User: The target is a response regulator from Albibacillus kandeliae: MQIQRGTEFGEQLYLMRVLHVDDDEFIGELVRMSLVELGGFEVLQCTDGQSAISAVETFRPQVLLLDFNMPGMTGAEVLSAIREKAEFQDTPALFLTAICSDKLTEELAGLKVSKVITKPVDFIKLPEMVKEACKTRS

The starting design is a 65-residue minibinder: SLKEAARIFLRRLKRSRGRSREEIMELFEEFERELEAEDEDGEEKEYFYQMAEQFFYVAEYIYLP

This is the structural model for those sequences.
């Protein structure tokens, strides 16, 4: 929480906001180190789908990074619920998943997804993948 | 337990922001010693060794010039 403010110039940039949803706390910390420390993103970590849906209007993410297999709700169900809100209809979404299954393929059919990344991911390259997703709005 | 050792490691890592690279490296070395000292659950131990390796890899990249 260190803030450099009023130190002679106002060229400070705001951070791109990433909502990350994964029930594995260790994956969560790896993503945080990658995206915050290396990539300069602001990241909100949620460990379940309902928490993510509840947080989205306050956090206002610019990109979603979703696990698919989670207790209670799949990542596809989370994405659908978030995109029911007009503000987030076009929010880019990436999936970070252990397995690319037929169920995942079927549930993502008809959903606009920027990328499906299979674990293990190269966490050094993850920030670039997220930046690419933000550019595909066009 | 392995999971509890990993949680302690994560707690320490989260509090290490602003510390030197050497201090971060010591945290990883301590965590790896804890993993090596735990009993023989090979699948769980392997998961946490792989996780530790990924943490180390990312941390080194962050601190390289």
């Amino acid at each position: 929480m260190q803030i450099q403010r009023g130190t002679e110039f106002g060229e400070q940039l705001y951070l791109m906001r990433v909502l990350h949803v994964d029930d594995d706390e260790f994956i969560g910390e790896l993503v945080r180190m990658s995206l915050v420390e290396l990539g300069g993103f602001e990241v909100l970590q949620c460990t379940d789908g309902q928490s993510a849906i509840s947080a989205v209007e306050t956090f206002r993410p610019q990109v979603l990074l979703l696990d698919f297999n989670m207790p209670g709700m799949t990542g596809a169900e989370v994405l659908s619920a978030i995109r029911e809100k007009a503000e987030f209809q076009d929010t880019p979404a990436l999936f970070l998943t252990a397995i690319c299954s037929d169920k995942l393929t079927e549930e993502l059919a008809g959903l606009k997804v920027s990328k499906v990344i299979t674990k293990p991911v190269d966490f050094i390259k993850l920030p670039e993948m997220v930046k690419e997703a933000c550019k595909t709005r066009s | 337990s392995l999971k509890e050792a990993a949680r302690i490691f994560l707690r320490r890592l989260k509090r290490s922001r602003g510390r030197s690279r050497e201090e971060i490296m010591e945290l990883f070395e301590e965590f790896e010693r804890e993993l090596e000292a735990e009993d023989e659950d090979g699948e769980e131990k392997e998961y946490f060794y792989q996780m530790a390796e990924q943490f180390f890899y990312v941390a080194e990249y962050i601190y390289l010039p």

Where do they meet?

Reply: Binder helices 1 and 3 cover a hydrophobic patch formed by target F26, I27, L30, M33 and L38, in helices, and F123 and I124, in a loop. The target's acidic D24, E25, E29 and E37 border it. All structures and binding effects here are predictions, not measurements. Each mutant is compared with the parent sequence, meaning the best design so far.

User: Binder L10, in helix 1, rests against target F26 and E29. Does L10F help or harm binding?

Reply: Neither, really, in the prediction, so the parent sequence stays. The phenylalanine touches target E29 but not F26, so its extra bulk seems to buy nothing.

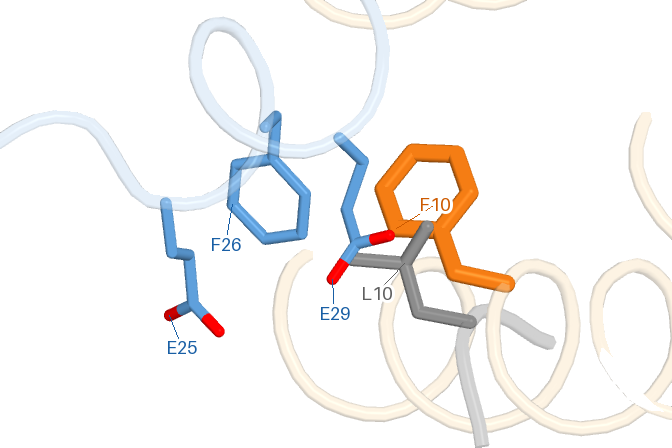
L10F beside target E25, F26 and E29, with the old side chain gray, the new one orange and target residues blue. The close-ups each come from a single predicted structure, whose polar contacts are dashed; some don't hold up in repeat predictions, and the text doesn't count them.

User: In binder helix 3, Y47 hydrogen-bonds to target D24, F55 contacts target F26, E29, L30 and M33, and V58 meets target M33 and F123. Should I worry about combining Y47F, F55I and V58R?

Reply: Yes, binding is predicted to worsen greatly, and no reliable pose emerges. Removing a hydroxyl, shrinking a central side chain and putting charge on a hydrophobic patch could each contribute.

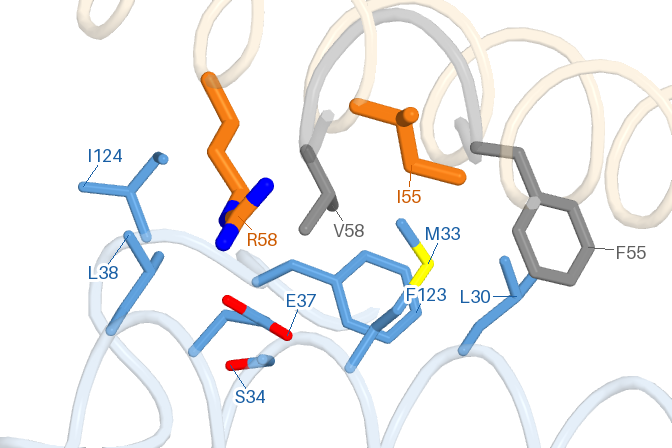
V58R and F55I near target L30, M33, L38 and F123.

User: Binder Y61, late in helix 3, lies against target L38 and I124. Does Y61K bind more tightly or more loosely?

Reply: More tightly, as modelled, and it becomes the parent sequence. Lysine keeps both contacts, and binder R7 gains packing against target E25. Its carbon chain may cover the hydrophobic pair while its charged tip suits the acidic surroundings.

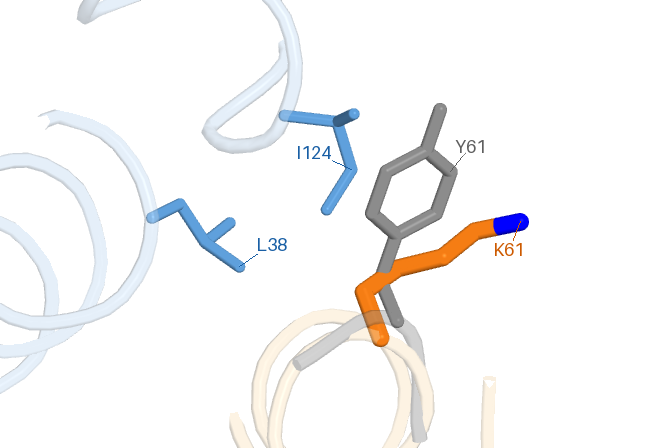
Y61K beside target L38 and I124.

User: Its helix neighbour I62 touches target M33, E37 and L38. Is I62W a help or a harm?

Reply: A large predicted harm. The binder cannot be placed with confidence, perhaps because tryptophan is too bulky for the space isoleucine fills.

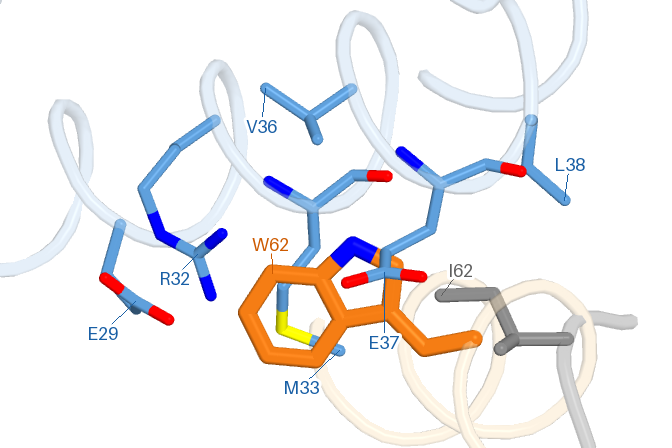
I62W laid onto the parent sequence's pose, near target M33, E37 and L38.

User: Binder F48, in helix 3, leans on target F26. Is there reason to fear F48Y?

Reply: Yes, binding is expected to weaken. Tyrosine still meets target F26, while binder Q54 loses target F123. The contacts don't show why one hydroxyl has that effect.

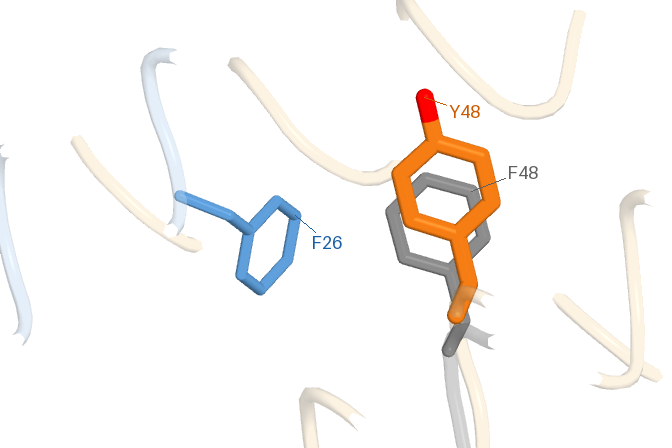
F48Y beside target F26.

User: R7 in binder helix 1 salt-bridges target E25 and touches F26. In helix 3, A59 grazes target M33, and I62 contacts target M33, E37 and L38. Is binding tighter or looser with R7E, A59E and I62F?

Reply: Far looser, by prediction, with no dependable pose. The acidic target may repel the new glutamates, and phenylalanine may crowd position 62, but these effects can't be separated.

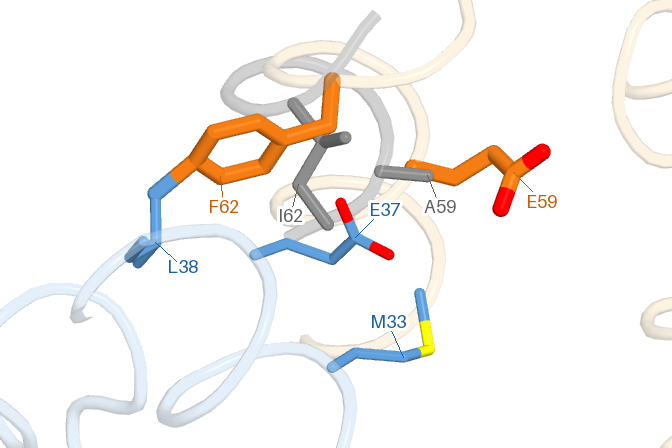
I62F and A59E near target M33, E37 and L38.

User: Binder K14, in helix 1, forms a salt bridge with target E29. Does K14R help or hurt?

Reply: Neither: computed binding is about the same, and K14 stays. Arginine keeps the bridge but sits near target R32, whose like charge may cancel any benefit.

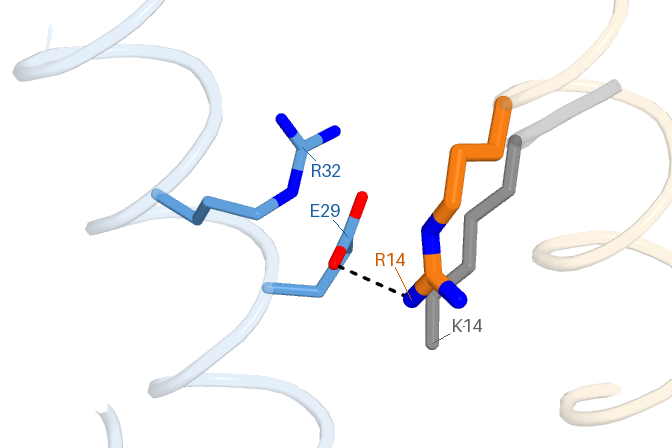
K14R with target E29 and R32.

User: Binder K61 now contacts target L38 and I124. I'm worried K61L might spoil binding. Should I be?

Reply: Yes, it is predicted to worsen. Leucine touches the same pair, while binder V58 loses target F123. Since lysine beats both tyrosine and leucine, this position may prefer a charged tip to more hydrophobic surface.

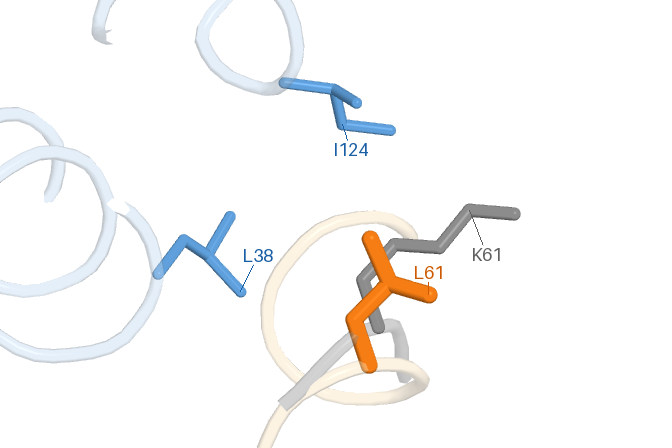
K61L beside target L38 and I124.

User: Binder A6, in helix 1, touches target F26. Does A6M tighten or loosen binding?

Reply: It tightens predicted binding, and M6 joins K61 in the parent sequence. Methionine still meets target F26 and plausibly covers more of the ring. That apparently outweighs the packing lost by binder R7, V58 and K61 against target E25, F123 and L38, respectively.

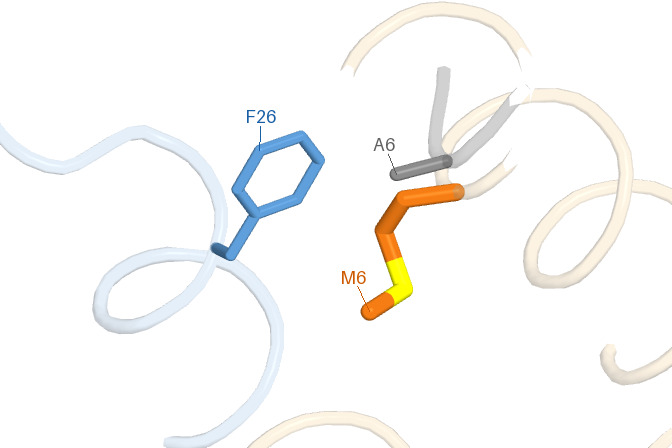
A6M beside target F26.

User: Binder A59, in helix 3, only brushes target M33. Tell me plainly whether A59K helps or harms.

Reply: It harms modelled binding severely. Lysine forms a salt bridge with target E37, but binder loop residue R17 loses its own bridge there. Binder L13 gains target M33, while binder M51 loses target L30 and binder Y57 loses a hydrogen bond to target D122. The long side chain seems to unsettle existing contacts.

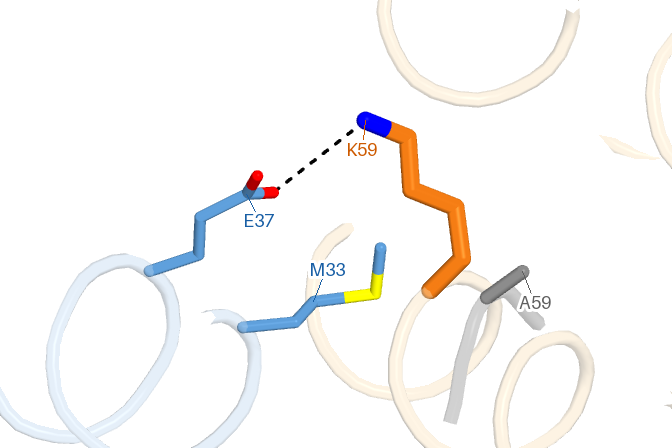
A59K with target M33 and E37.

User: Binder I62 sits against target M33, E37 and L38. Should I62K concern me?

Reply: Yes, weaker binding is predicted. Lysine keeps only target L38, and the pose shifts: binder R7 switches its bridge from target E25 to E29, and binder K14 loses its own. Isoleucine's compact hydrophobic shape probably helps seat the helix.

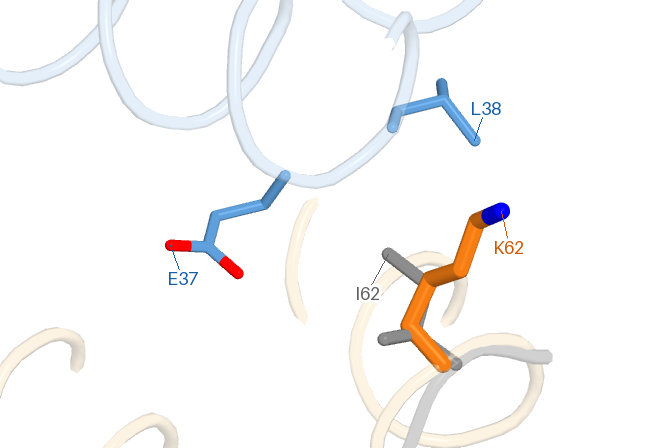
I62K near target E37 and L38, with the old binder laid onto the new pose.

User: Binder K3, early in helix 1, touches target F26. Does K3R bind more tightly or more loosely?

Reply: Neither; it is expected to bind about as well, so K3 stays. Arginine keeps that contact and adds a salt bridge to target E25, possibly worth little because binder R7 already pairs with it.

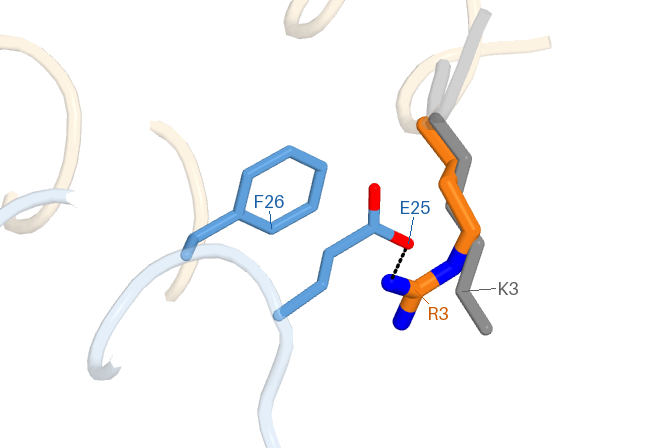
K3R with target E25 and F26.

User: In binder helix 3, Q54 contacts target L30 and F123, F55 covers target F26, E29, L30 and M33, and V58 meets target M33. Do Q54F, F55V and V58Y together help or harm?

Reply: They harm predicted binding greatly. Binder F54 spreads across the hydrophobic patch and Y58 hydrogen-bonds to target E37, but V55 hardly reaches the target. The pose shifts, breaking the links from binder R7, R17 and Y47 to target E25, E37 and D24. The redistributed bulk may unseat the helix, though no single replacement can be blamed.

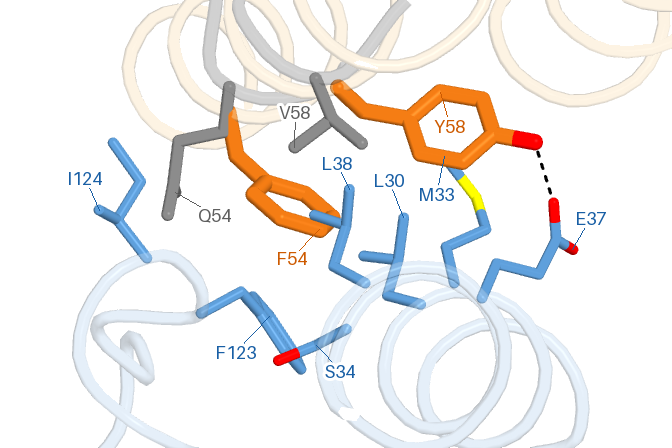
Q54F and V58Y near target L30, M33, E37 and F123, with the old binder laid onto the new pose.

User: Binder S16 in helix 1 and F28 in helix 2 have no lasting target contact, while F55 covers target F26, E29, L30 and M33. Should I worry about S16A, F28L and F55L together?

Reply: No, they are predicted to enhance binding, and all three enter the parent sequence. Binder L55 touches only target L30, while binder Y63 gains packing and a hydrogen bond with target E37. Binder L10 loses target F26, and binder Y57 its bond to target D122. The helices may settle more favorably, but the credit belongs to the set.

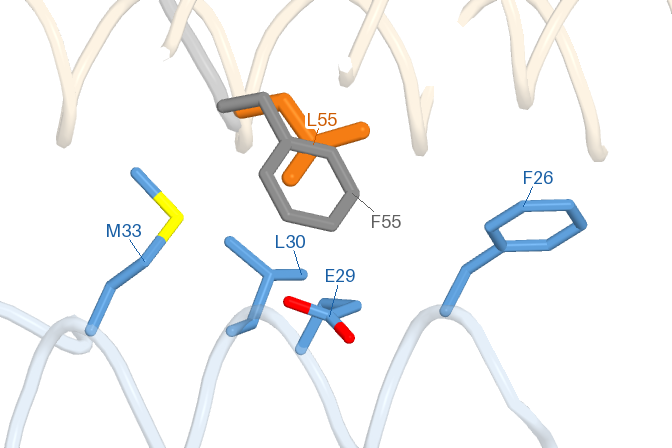
F55L among target F26, E29, L30 and M33.

User: In binder helix 3, M51 contacts target F26, I27 and L30, Y57 rests on target I124, and A59 grazes target M33. Is the mutant with M51L, Y57E and A59K tighter or looser?

Reply: Much looser, as computed. Binder L51 misses target I27, and E57 scarcely reaches target I124. Binder K59 again bridges target E37 as R17 lets go, and binder I62 and Y63 lose target M33. These losses apparently outweigh some contacts gained elsewhere, and any of the replacements could contribute.

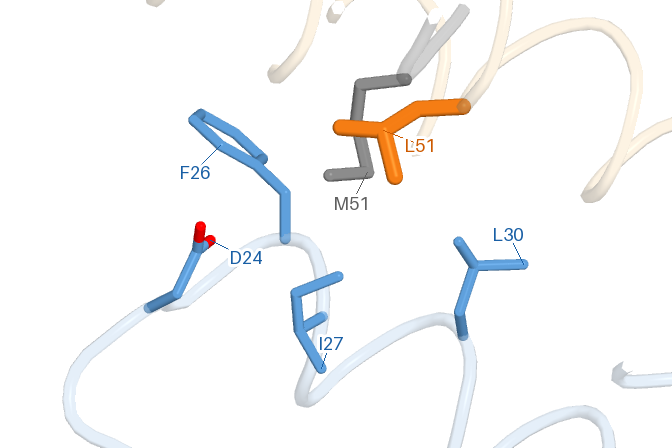
M51L near target D24, F26, I27 and L30.

User: Binder M6 lies on target F26. Does M6R help or harm?

Reply: It does great harm in the prediction. Arginine still touches target F26, but the pose shifts and binder R7 loses both target E25 and F26. Taken with the alanine result, this suggests position 6 wants length without charge.

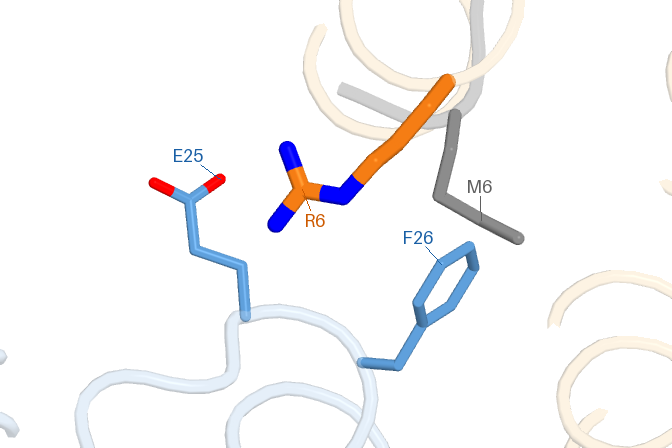
M6R near target E25 and F26, with the old binder laid onto the new pose.

User: Binder A59 still only skims target M33. Should I fear A59K alone in the current parent sequence?

Reply: Yes, predicted binding drops sharply. Here lysine makes no salt bridge and only brushes target M33 and E37. Binder Y63 stops packing against both, although binder L55 gains target M33. Lysine fares badly with or without a bridge, suggesting this position needs to stay small.

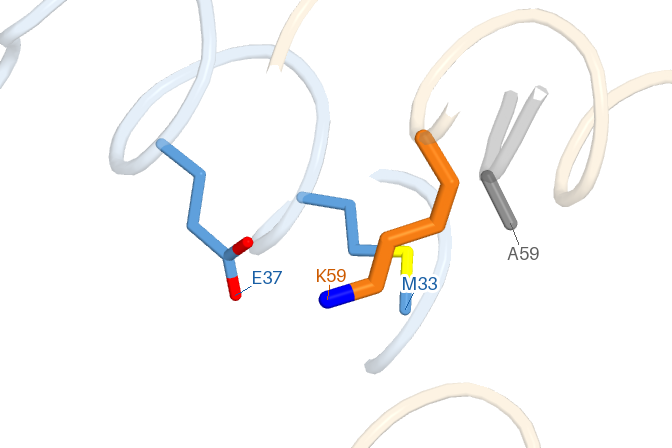
A59K beside target M33 and E37.

User: Binder M51 reaches target F26, I27 and L30. Does M51L alone bind more tightly or more loosely?

Reply: More loosely, as modelled. Leucine keeps only target F26, and binder Y63 loses its hold on target E37. A shorter, branched side chain probably can't match methionine's reach.

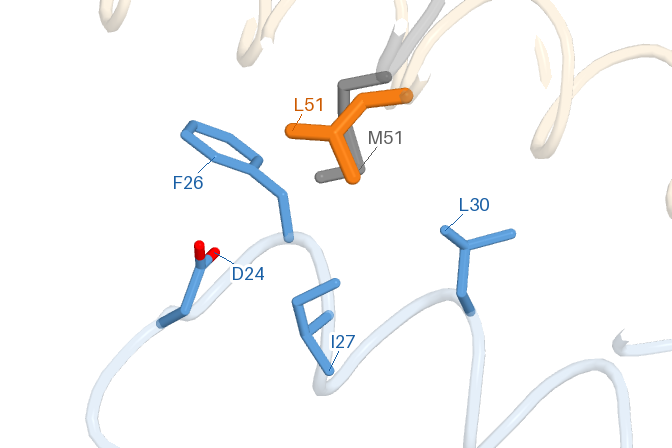
M51L with target D24, F26, I27 and L30.

User: Which design comes out best?

Reply: The one carrying A6M, S16A, F28L, F55L and Y61K, which is predicted to bind far better than the start, with a confidently modelled interface: SLKEAMRIFLRRLKRARGRSREEIMELLEEFERELEAEDEDGEEKEYFYQMAEQLFYVAEKIYLP

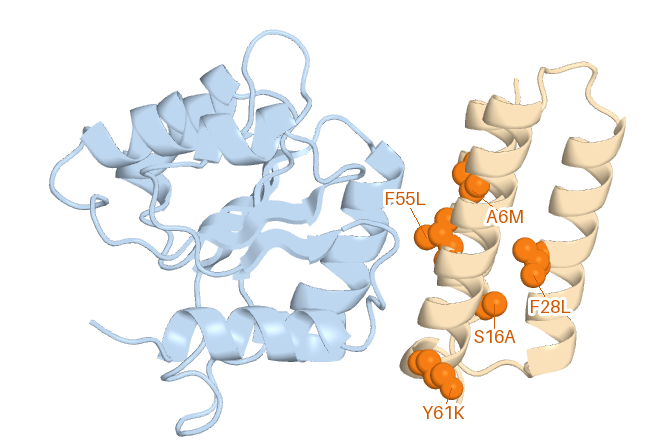
The final complex, with the target pale blue, the binder pale orange and side chains that differ from the start as orange spheres.

User: What does this target want from a binder?

Reply: The predictions favor a centre of moderately sized hydrophobic side chains. Binder M6 covers target F26, and flexible M51 spans target F26, I27 and L30. Binder Q54, L55 and V58 meet target L30, compact I62 fits target M33 and L38, and binder Y57 and K61 flank target I124, with lysine preferred at 61.

Around that centre, the best-predicted design pairs polar side chains with the acidic rim. Binder R7, K14 and R17 bridge target E25, E29 and E37, while binder Y47 and Y63 hydrogen-bond to target D24 and E37.

On the binder, the predictions disfavor arginine at 6, tyrosine at 48, leucine at 51 or 61, lysine in place of the small A59, and tryptophan or lysine at 62. Combinations that add glutamates, or put large side chains at 54 and 58, also fare badly. A new contact tends not to pay when it displaces established ones.